# Side-chain swaps in an antibody Fv against a Paracoccaceae acyl carrier protein

The target was an acyl carrier protein from Paracoccaceae, or possibly one domain of it: MLSAESIAELFSSVLGLDCDPDDSFFDLGGDSLSAVTLMTRLSALAGQPLPVSLLLDCQSPAELAAYLRSAPQVAGV

The starting Fv, numbered sequentially along each chain, was: VH: QVQLTESGPGLVAPSQSLSITCTVSGFSLFDYGVHWVRQPPGKGLEWLVVIYFSDFKFYNSALKSRLSISKDNSKSQVFLKMNSLQTDDTAMYYCARLSNKYYWGQGTTLTVSS VL: DIELTQSPATLSVTPGDSVSLSCRASQSIDKDLHWYQQKSHESPRLLIKYASKLMSGIPSRFSGSGSGTDFTLSINSVETEDFGMYFCQQAYQLPFTFGGGTKLEIK

This is the structural model for those sequences.
Amino acid sequence: MLSAESIAELFSSVLGLDCDPDDSFFDLGGDSLSAVTLMTRLSALAGQPLPVSLLLDCQSPAELAAYLRSAPQVAGV
Amino acid sequence: QVQLTESGPGLVAPSQSLSITCTVSGFSLFDYGVHWVRQPPGKGLEWLVVIYFSDFKFYNSALKSRLSISKDNSKSQVFLKMNSLQTDDTAMYYCARLSNKYYWGQGTTLTVSS
Amino acid sequence: DIELTQSPATLSVTPGDSVSLSCRASQSIDKDLHWYQQKSHESPRLLIKYASKLMSGIPSRFSGSGSGTDFTLSINSVETEDFGMYFCQQAYQLPFTFGGGTKLEIK
Repeated sequence: MLSAESIAELFSSVLGLDCDPDDSFFDLGGDSLSAVTLMTRLSALAGQPLPVSLLLDCQSPAELAAYLRSAPQVAGV
Repeated sequence: QVQLTESGPGLVAPSQSLSITCTVSGFSLFDYGVHWVRQPPGKGLEWLVVIYFSDFKFYNSALKSRLSISKDNSKSQVFLKMNSLQTDDTAMYYCARLSNKYYWGQGTTLTVSS
Repeated sequence: DIELTQSPATLSVTPGDSVSLSCRASQSIDKDLHWYQQKSHESPRLLIKYASKLMSGIPSRFSGSGSGTDFTLSINSVETEDFGMYFCQQAYQLPFTFGGGTKLEIK
């Protein structure tokens, strides 16, 4: 299970600076190219494909971790 | 400055539907999700739902069948709908940004009375 | 869903007393726990995020500790402005959930 801290380490690796679990990727200077790099690496670590658009919703390591821990909600029948 | 403001109908009869609007300023719905939380009089806080930029939504498990959420990014507005209201849905309804510096609206009261 | 159990339900104290409020999670939530204060007729106010990070503008007499399942909010030398409700909230996973609250009241 990926933690907010492990995702923050990934942010730090991609951006080249220390990252807090509450920091927004884009506030730290992330751009579309680094976002693709981040989400490609995060998908590999999570063992599942994660679209780059997820980073637009869950911009911090903590938000990404919470999303990944949350059970998918099934559309109502 | 960040501000969230709720507006709703105040009083609604049982079995009717709730529609409340959250208007935000000082931040973009492209950057932050908006949450709804309610509080019955004299009781605790109950988280209801979140909506994010790409229309990703997550609902309270017990209330999912009665809740829907939508937004209009150009108007900076988020809309909460709850169907089949009962008297125990009487509460203060808040919209909130629950990340970074964390901001809450002042809330809007819903009374469900027969 | 993750349940949060707050205790005690009510604390009656005199200004100047030091108190501790407890929040217990039904499963490990790492440090993903926030503490809110809510005064009468007001919206909740975030005091502490991620178990121990004091928010800007919150007096240093407030502190938080814990990880996993057991968390504590401490108020050193309670002041009259501190009376009200205190809630914990987990941000470990969706749906987010709140504790039932602890009422801090004057003795």

All structures and binding effects below were computed, not measured, and are best taken as plausible estimates.

## Round 1: heavy Ser54→Pro

Heavy Ser54, in CDR-H2, hydrogen-bonded to target Asp57 through both its backbone and its side chain. Replacing it with proline was predicted to destabilize the complex severely, and no reliable binding pose emerged. Proline has neither a backbone NH nor a hydroxyl, so it probably left the aspartate without its donors. The starting design remained the baseline, the design against which each new variant was judged.

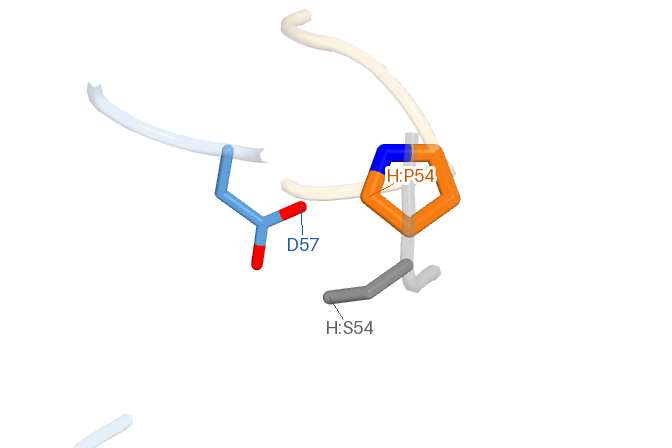
Heavy Ser54→Pro beside target Asp57, with the old side chain gray, the new one orange and target residues blue. In every panel, a dashed line is a polar contact in that particular model; only those that persist from model to model count as bonds in the text.

## Round 2: heavy Tyr52→Ile and Lys57→Arg

In the same loop, heavy Tyr52 rested against target Asp57, while heavy Lys57 only grazed target Gln73. Swapping them for isoleucine and arginine was predicted to diminish binding greatly, and the pair was dropped. The model could not place this variant with confidence. Losing the ring seems a likelier cause than exchanging one peripheral positive charge for another, though neither swap was tested alone.

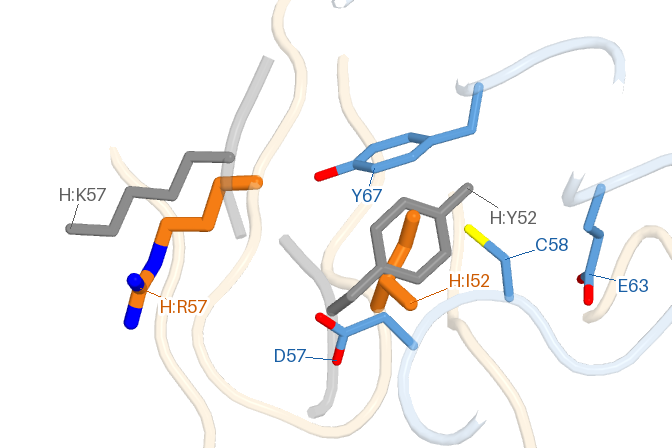
Heavy Tyr52→Ile and Lys57→Arg, with target Asp57, Cys58, Glu63 and Tyr67.

## Round 3: heavy Phe53→Asp and Ser99→Asp

Heavy Phe53 lay against target Leu56 and made a backbone hydrogen bond to target Asp57. Heavy Ser99, in CDR-H3, brushed target Glu63. With aspartate at both positions, the complex was predicted to be far less stable, and the baseline stood. No dependable pose was found, but each swap put a carboxylate near an acidic target residue, which suggests charge repulsion.

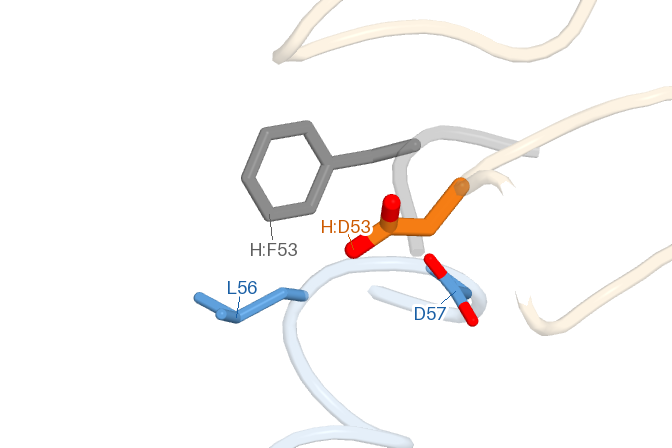
Heavy Phe53→Asp near target Leu56 and Asp57, with the variant laid onto the earlier pose.

## Round 4: light Tyr92→Phe

Light Tyr92, in CDR-L3, leaned on target Arg69 and hydrogen-bonded to it through the backbone. Phenylalanine left predicted binding essentially unchanged and was not adopted. Both interactions survived, so the tyrosine hydroxyl apparently contributed little.

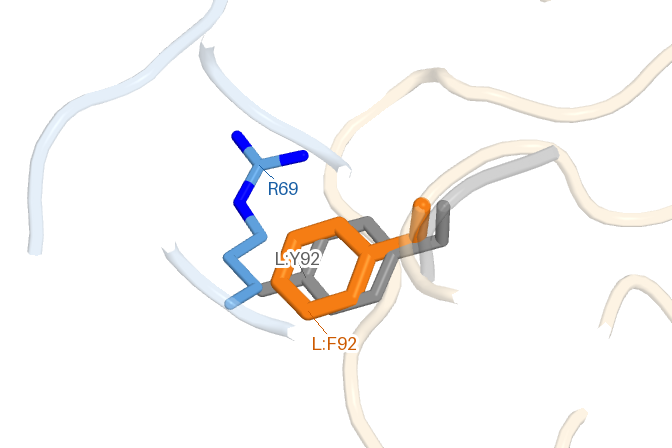
Light Tyr92→Phe beside target Arg69.

## Round 5: heavy Tyr52→Phe

This swap removed only the hydroxyl from the heavy-chain ring resting against target Asp57. It was predicted to stabilize the complex, and the variant became the baseline.

Phe52 kept that contact. Heavy Ser99 gained a hydrogen bond to target Glu63 and heavy Phe53 reached target Ser53, while hydrogen bonds from heavy Lys64 to target Val74 and from light Tyr50 to target Asp22 disappeared. These mixed changes do not clearly explain the gain. Possibly the hydroxyl had been poorly accommodated, since burying a polar group without a partner is costly.

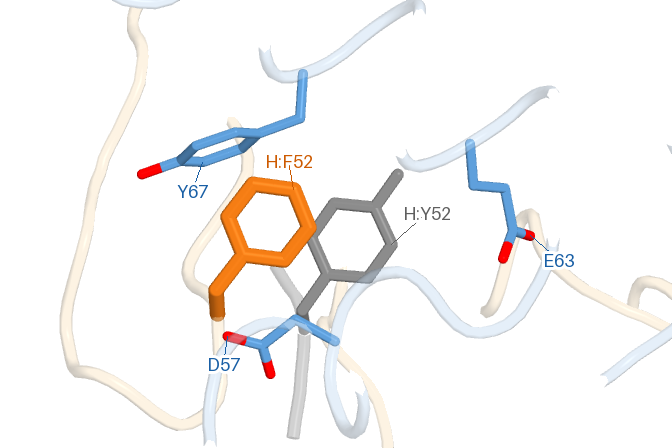
Heavy Tyr52→Phe with target Asp57, Glu63 and Tyr67.

## Round 6: light Tyr92→Gln

Glutamine replaced the light-chain tyrosine that lay along target Arg69. Predicted binding diminished sharply, no credible pose remained, and the swap was discarded. Since phenylalanine had been tolerated, the ring probably mattered: an aromatic face offers arginine a broad surface that a flexible amide cannot match.

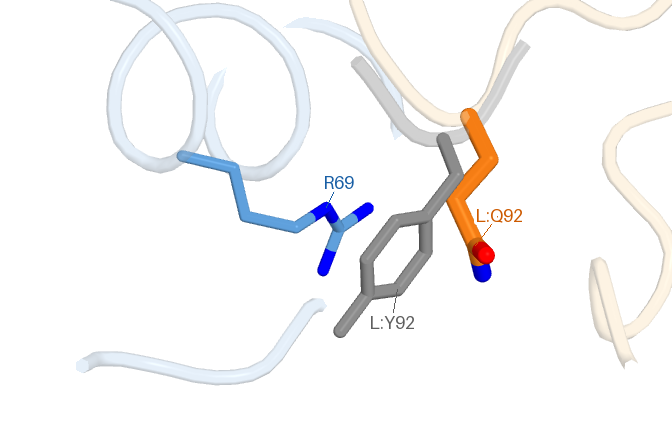
Light Tyr92→Gln beside target Arg69.

## Round 7: light Tyr92→His and Leu94→Arg

Here histidine replaced light Tyr92, the partner of target Arg69. Arginine replaced light Leu94, which touched target Ser70 and formed a backbone hydrogen bond with it. Together they were predicted to destabilize the complex greatly, so neither was kept. The pose was too uncertain to interpret. Histidine may have been too small and polar, or the new positive charge may have sat too near target Arg69.

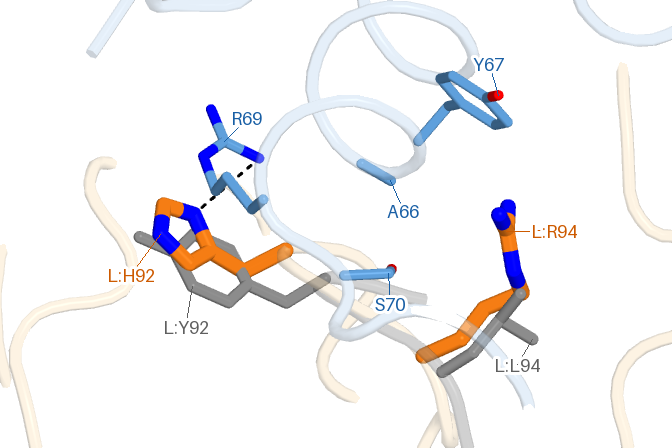
Light Tyr92→His and Leu94→Arg with target Ala66, Tyr67, Arg69 and Ser70.

## Round 8: heavy Phe56→Gln and light Leu94→Tyr

Heavy Phe56, in CDR-H2, contacted target Tyr67, and light Leu94 sat against target Ser70. Changing them to glutamine and tyrosine was predicted to boost binding, and both entered the baseline.

Gln56 still touched target Tyr67, and Tyr94 preserved both the packing and the backbone hydrogen bond at target Ser70. Heavy Phe58 now reached target Tyr67 too. The binder may have fitted this helix more closely, but the credit cannot be divided between the swaps.

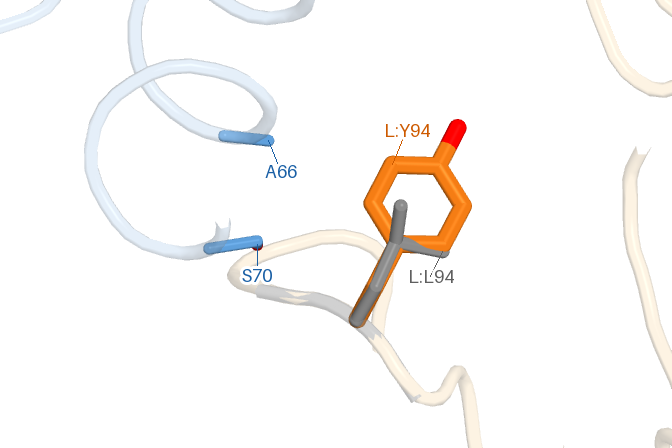
Light Leu94→Tyr with target Ala66 and Ser70.

## Round 9: heavy Tyr32→Ser and light Tyr50→Arg

Heavy Tyr32, in CDR-H1, made only glancing contact with target Leu56 and Gln59. Light Tyr50, in CDR-L2, lay against target Asp22 and Ala62. Serine and arginine at these positions were predicted to stabilize the complex and were carried forward.

Arg50 kept the tyrosine's contacts and added a salt bridge to target Asp22, while Ser32 stayed peripheral. Heavy Phe52 extended its contacts to target Leu54 and Cys58, and light Asp30 no longer sat close to the like charge of target Glu5. A positive charge plausibly suited the acidic loop, although the smaller serine may also have helped.

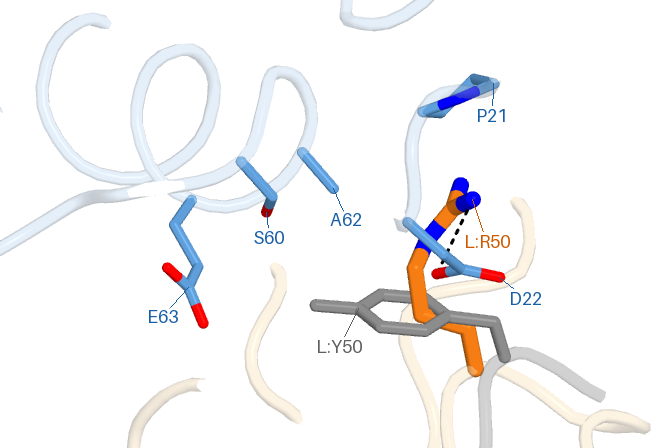
Light Tyr50→Arg with target Pro21, Asp22, Ser60, Ala62 and Glu63.

## Round 10: heavy Phe58→Glu and light Tyr92→Ile

Heavy Phe58, in CDR-H2, covered target Tyr67 and Ser70, and light Tyr92 flanked target Arg69. Substituting glutamate and isoleucine brought a large predicted loss of binding, and the baseline was retained.

Glu58 hardly reached target Tyr67, and Ile92 touched target Arg69 without the backbone hydrogen bond. Heavy Phe52 and Phe53 also lost interactions. Removing both rings probably loosened the hold on this helix and disturbed the neighboring contacts.

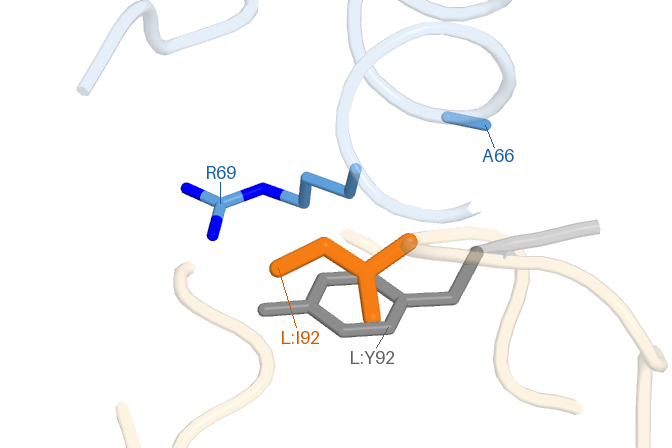
Light Tyr92→Ile with target Ala66 and Arg69.

## Round 11: heavy Phe58→Arg and light Lys53→Arg

Arginine replaced both heavy Phe58, beside target Tyr67 and Ser70, and light Lys53, which touched target Asp22 from CDR-L2. The pair was predicted to diminish binding and was set aside.

Light Arg53 gained a salt bridge to target Asp22, but heavy Arg58 traded target Ser70 for Pro72. Heavy Phe52 lost target Leu54 and Cys58, and light Asp30 again approached target Glu5. The salt bridge apparently could not offset these changes.

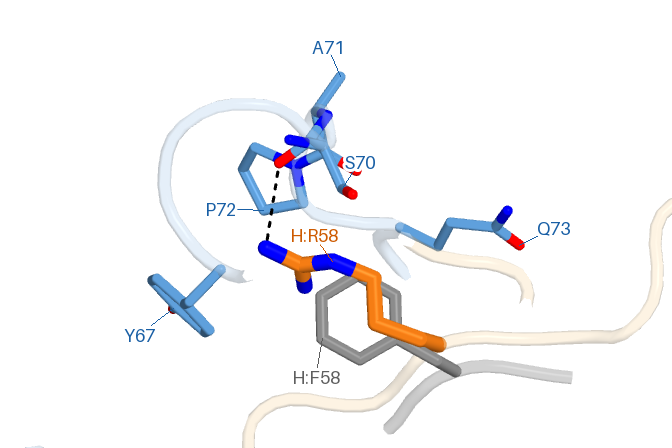
Heavy Phe58→Arg with target Tyr67, Ser70, Ala71, Pro72 and Gln73.

## Round 12: heavy Phe52→Gly and light Arg50→Lys

Heavy Phe52 was nestled among target Leu54, Asp57, Cys58 and Tyr67. Light Arg50 formed a salt bridge with target Asp22 and touched target Ala62. Glycine and lysine in their places were predicted to destabilize the complex markedly, and both were rejected.

Gly52 retained only a faint contact with target Asp57. Lys50 still touched target Asp22 but lost the salt bridge and target Ala62. The space left by the ring was probably costly, though the lysine may have shared the blame.

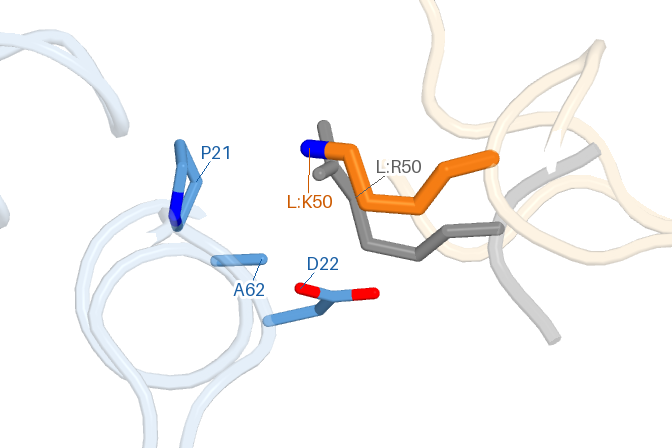
Light Arg50→Lys with target Pro21, Asp22 and Ala62.

## Round 13: heavy Ser99→Thr and Asn100→Arg

In CDR-H3, heavy Ser99 hydrogen-bonded to target Glu63, while heavy Asn100 skimmed target Ser24, Asp27, Gln59 and Glu63. Threonine and arginine made no appreciable difference to predicted stability, so the baseline stayed.

Thr99 kept the hydrogen bond, and Arg100 added packing and a salt bridge to target Glu63. However, heavy Phe52, heavy Phe53 and light Arg50 each lost a nonpolar contact. The gains and losses may have cancelled.

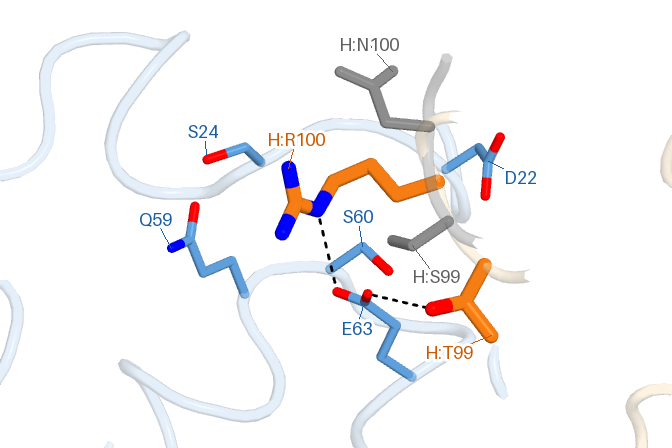
Heavy Ser99→Thr and Asn100→Arg with target Asp22, Ser24, Gln59, Ser60 and Glu63, the old binder laid onto the new pose.

## Round 14: heavy Ser32→Tyr and Phe52→His

Heavy Ser32, at the fringe near target Leu56 and Asp57, reverted to tyrosine. Histidine replaced heavy Phe52 amid target Leu54, Asp57, Cys58 and Tyr67. Binding was predicted to fall steeply, and the variant was abandoned.

Tyr32 remained marginal. His52 gained a hydrogen bond to target Asp57 but lost target Leu54 and Cys58. Because earlier baselines had accommodated Tyr32, the polar ring in a partly hydrophobic site was the likelier cause.

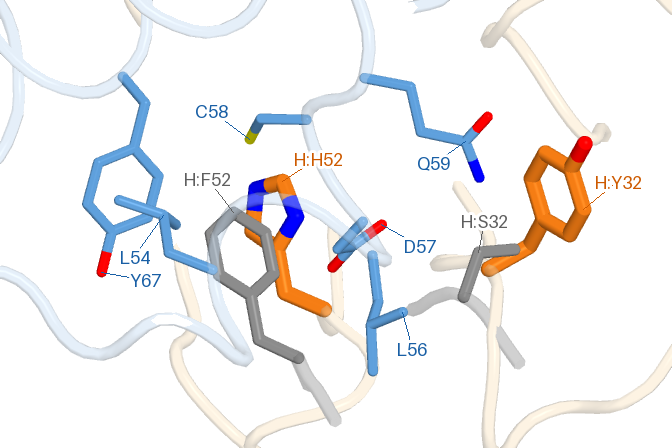
Heavy Ser32→Tyr and Phe52→His with target Leu54, Leu56, Asp57, Cys58, Gln59 and Tyr67.

## Round 15: heavy Phe30→Gln and light Tyr92→Met

Heavy Phe30, in CDR-H1, touched target Phe26 and Leu56, while light Tyr92 lay along target Arg69. Swapping in glutamine and methionine was predicted to destabilize the complex, and neither was retained.

Met92 preserved both interactions with target Arg69, whereas Gln30 lost target Phe26 and scarcely reached target Leu56. The lost hydrophobic contact could explain the result, as could methionine's lack of a ring.

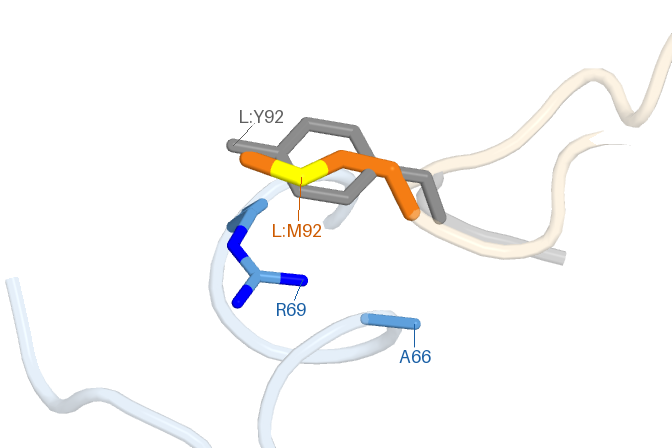
Light Tyr92→Met with target Ala66 and Arg69.

## Round 16: heavy Gly33→Ile and Phe53→Pro

Heavy Gly33, in CDR-H1, and heavy Phe53 each made a backbone hydrogen bond to target Asp57, and Phe53 also contacted target Ser53 and Leu56. Isoleucine and proline at these positions were predicted to boost binding, giving a new baseline.

The pose shifted, and both hydrogen bonds disappeared. Ile33 and heavy Ser99 now pressed against target Glu63, Pro53 sat against target Asp57, and heavy Asn100 hydrogen-bonded to target Asp22. Light Arg50 gave up target Asp22 and Ala62, pairing instead with target Glu5. The benefit probably came from this overall reseating and cannot be assigned to either swap.

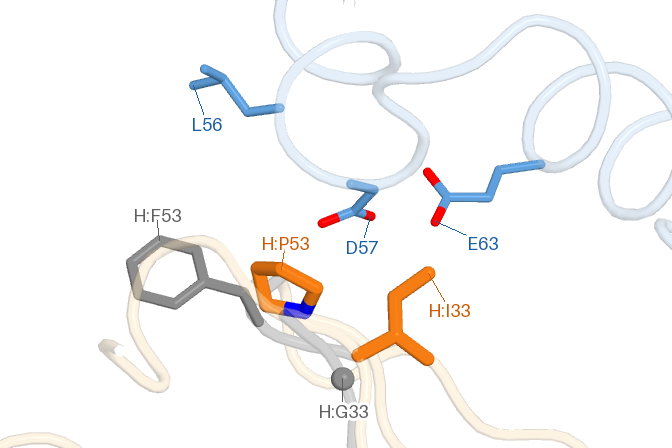
Heavy Gly33→Ile and Phe53→Pro with target Leu56, Asp57 and Glu63, the old binder laid onto the new pose.

## Round 17: heavy Asn100→Arg and light Arg50→Tyr

Heavy Asn100 was hydrogen-bonded to target Asp22, and light Arg50 touched target Pro21 while forming a salt bridge with target Glu5. With arginine and tyrosine in their places, predicted binding held about level, and the baseline was kept.

Arg100 formed a salt bridge with target Glu63 and a hydrogen bond with target Gln59, and Tyr50 hydrogen-bonded to target Asp22. Salt bridges from light position 50 to target Glu5 and from heavy Lys101 to target Asp27 were lost. One polar network seems to have replaced another of similar worth.

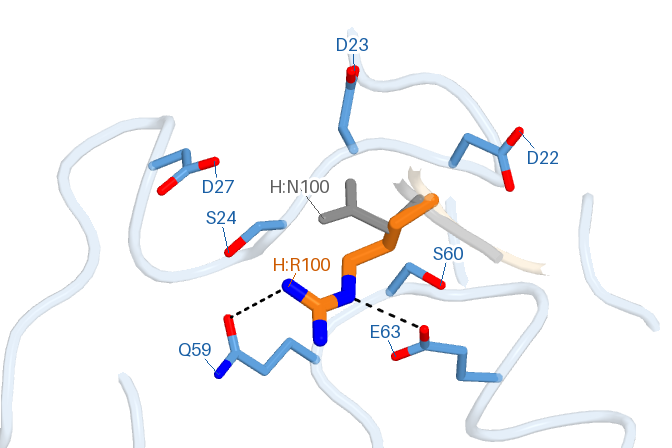
Heavy Asn100→Arg with target Asp22, Asp23, Ser24, Asp27, Gln59, Ser60 and Glu63.

## Round 18: heavy Asn100→His and light Gln93→Val

Histidine replaced heavy Asn100, the partner of target Asp22. Valine replaced light Gln93, which lightly brushed target Ala66, Arg69 and Ser70 from CDR-L3. The complex was predicted to be about as stable as before, and the swaps were not adopted.

His100 kept the bonds to target Asp22, touched target Ser24 and hydrogen-bonded to target Asp27. Val93 settled against target Arg69 and Ser70. Why these additions brought no benefit was unclear.

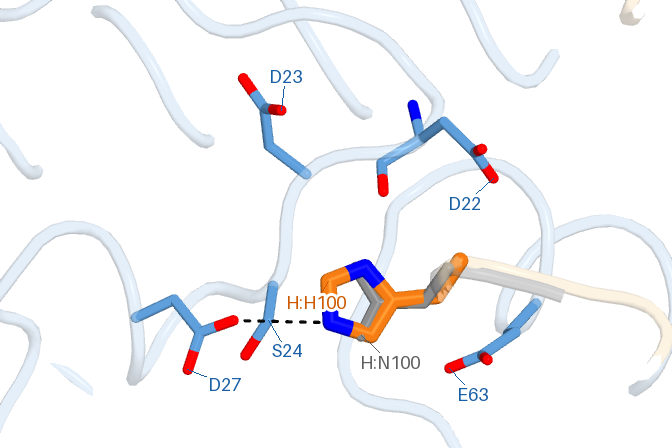
Heavy Asn100→His with target Asp22, Asp23, Ser24, Asp27 and Glu63.

## The resulting design

The baseline from round 16 was the best overall, with a confidently modelled interface and far better predicted binding than the starting Fv. It carried heavy Tyr32→Ser, Gly33→Ile, Tyr52→Phe, Phe53→Pro and Phe56→Gln, together with light Tyr50→Arg and Leu94→Tyr.

Its sequence was: VH: QVQLTESGPGLVAPSQSLSITCTVSGFSLFDSIVHWVRQPPGKGLEWLVVIFPSDQKFYNSALKSRLSISKDNSKSQVFLKMNSLQTDDTAMYYCARLSNKYYWGQGTTLTVSS VL: DIELTQSPATLSVTPGDSVSLSCRASQSIDKDLHWYQQKSHESPRLLIKRASKLMSGIPSRFSGSGSGTDFTLSINSVETEDFGMYFCQQAYQYPFTFGGGTKLEIK

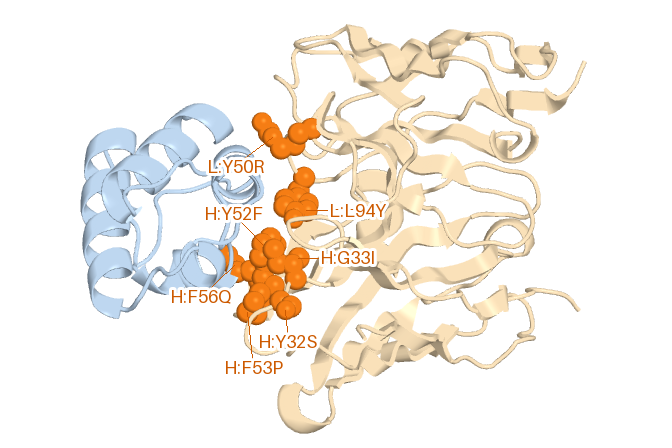
The final complex, with the target pale blue, the binder pale orange and side chains that differ from the start shown as orange spheres.

## What this target wants from a binder

Around target Asp57, Cys58 and Tyr67, the predictions favored phenylalanine at heavy 52, the only improvement traced to a single swap, and a hydrogen-bond donor such as serine at heavy 54. Proline was strongly disfavored at heavy 54, yet succeeded at heavy 53 when paired with heavy Ile33.

Along the helix bearing target Tyr67, Arg69 and Ser70, they favored aromatic side chains: phenylalanine at heavy 58, tyrosine or phenylalanine at light 92, and tyrosine at light 94, which arrived together with heavy Gln56. Light Asp30 and Asp32 supplied salt bridges to target Arg69.

The target's acidic residues were met by positive charges and donors. Light Lys49, Arg50 and Lys53 paired with target Asp22, Glu5 and Asp20 respectively, and heavy Lys101 with target Asp27. Heavy Ser99 hydrogen-bonded to target Glu63, and heavy Asn100 and Tyr102 to target Asp22. Further polar contacts from heavy 100 brought no net predicted gain in the combinations tried.

On evidence mostly from paired swaps, the predictions argued against placing carboxylates near target Asp57 and Glu63, and against trading the rings at heavy 30, 52 and 58 or light 92 for smaller or more polar side chains, even when the variant gained a hydrogen bond or salt bridge.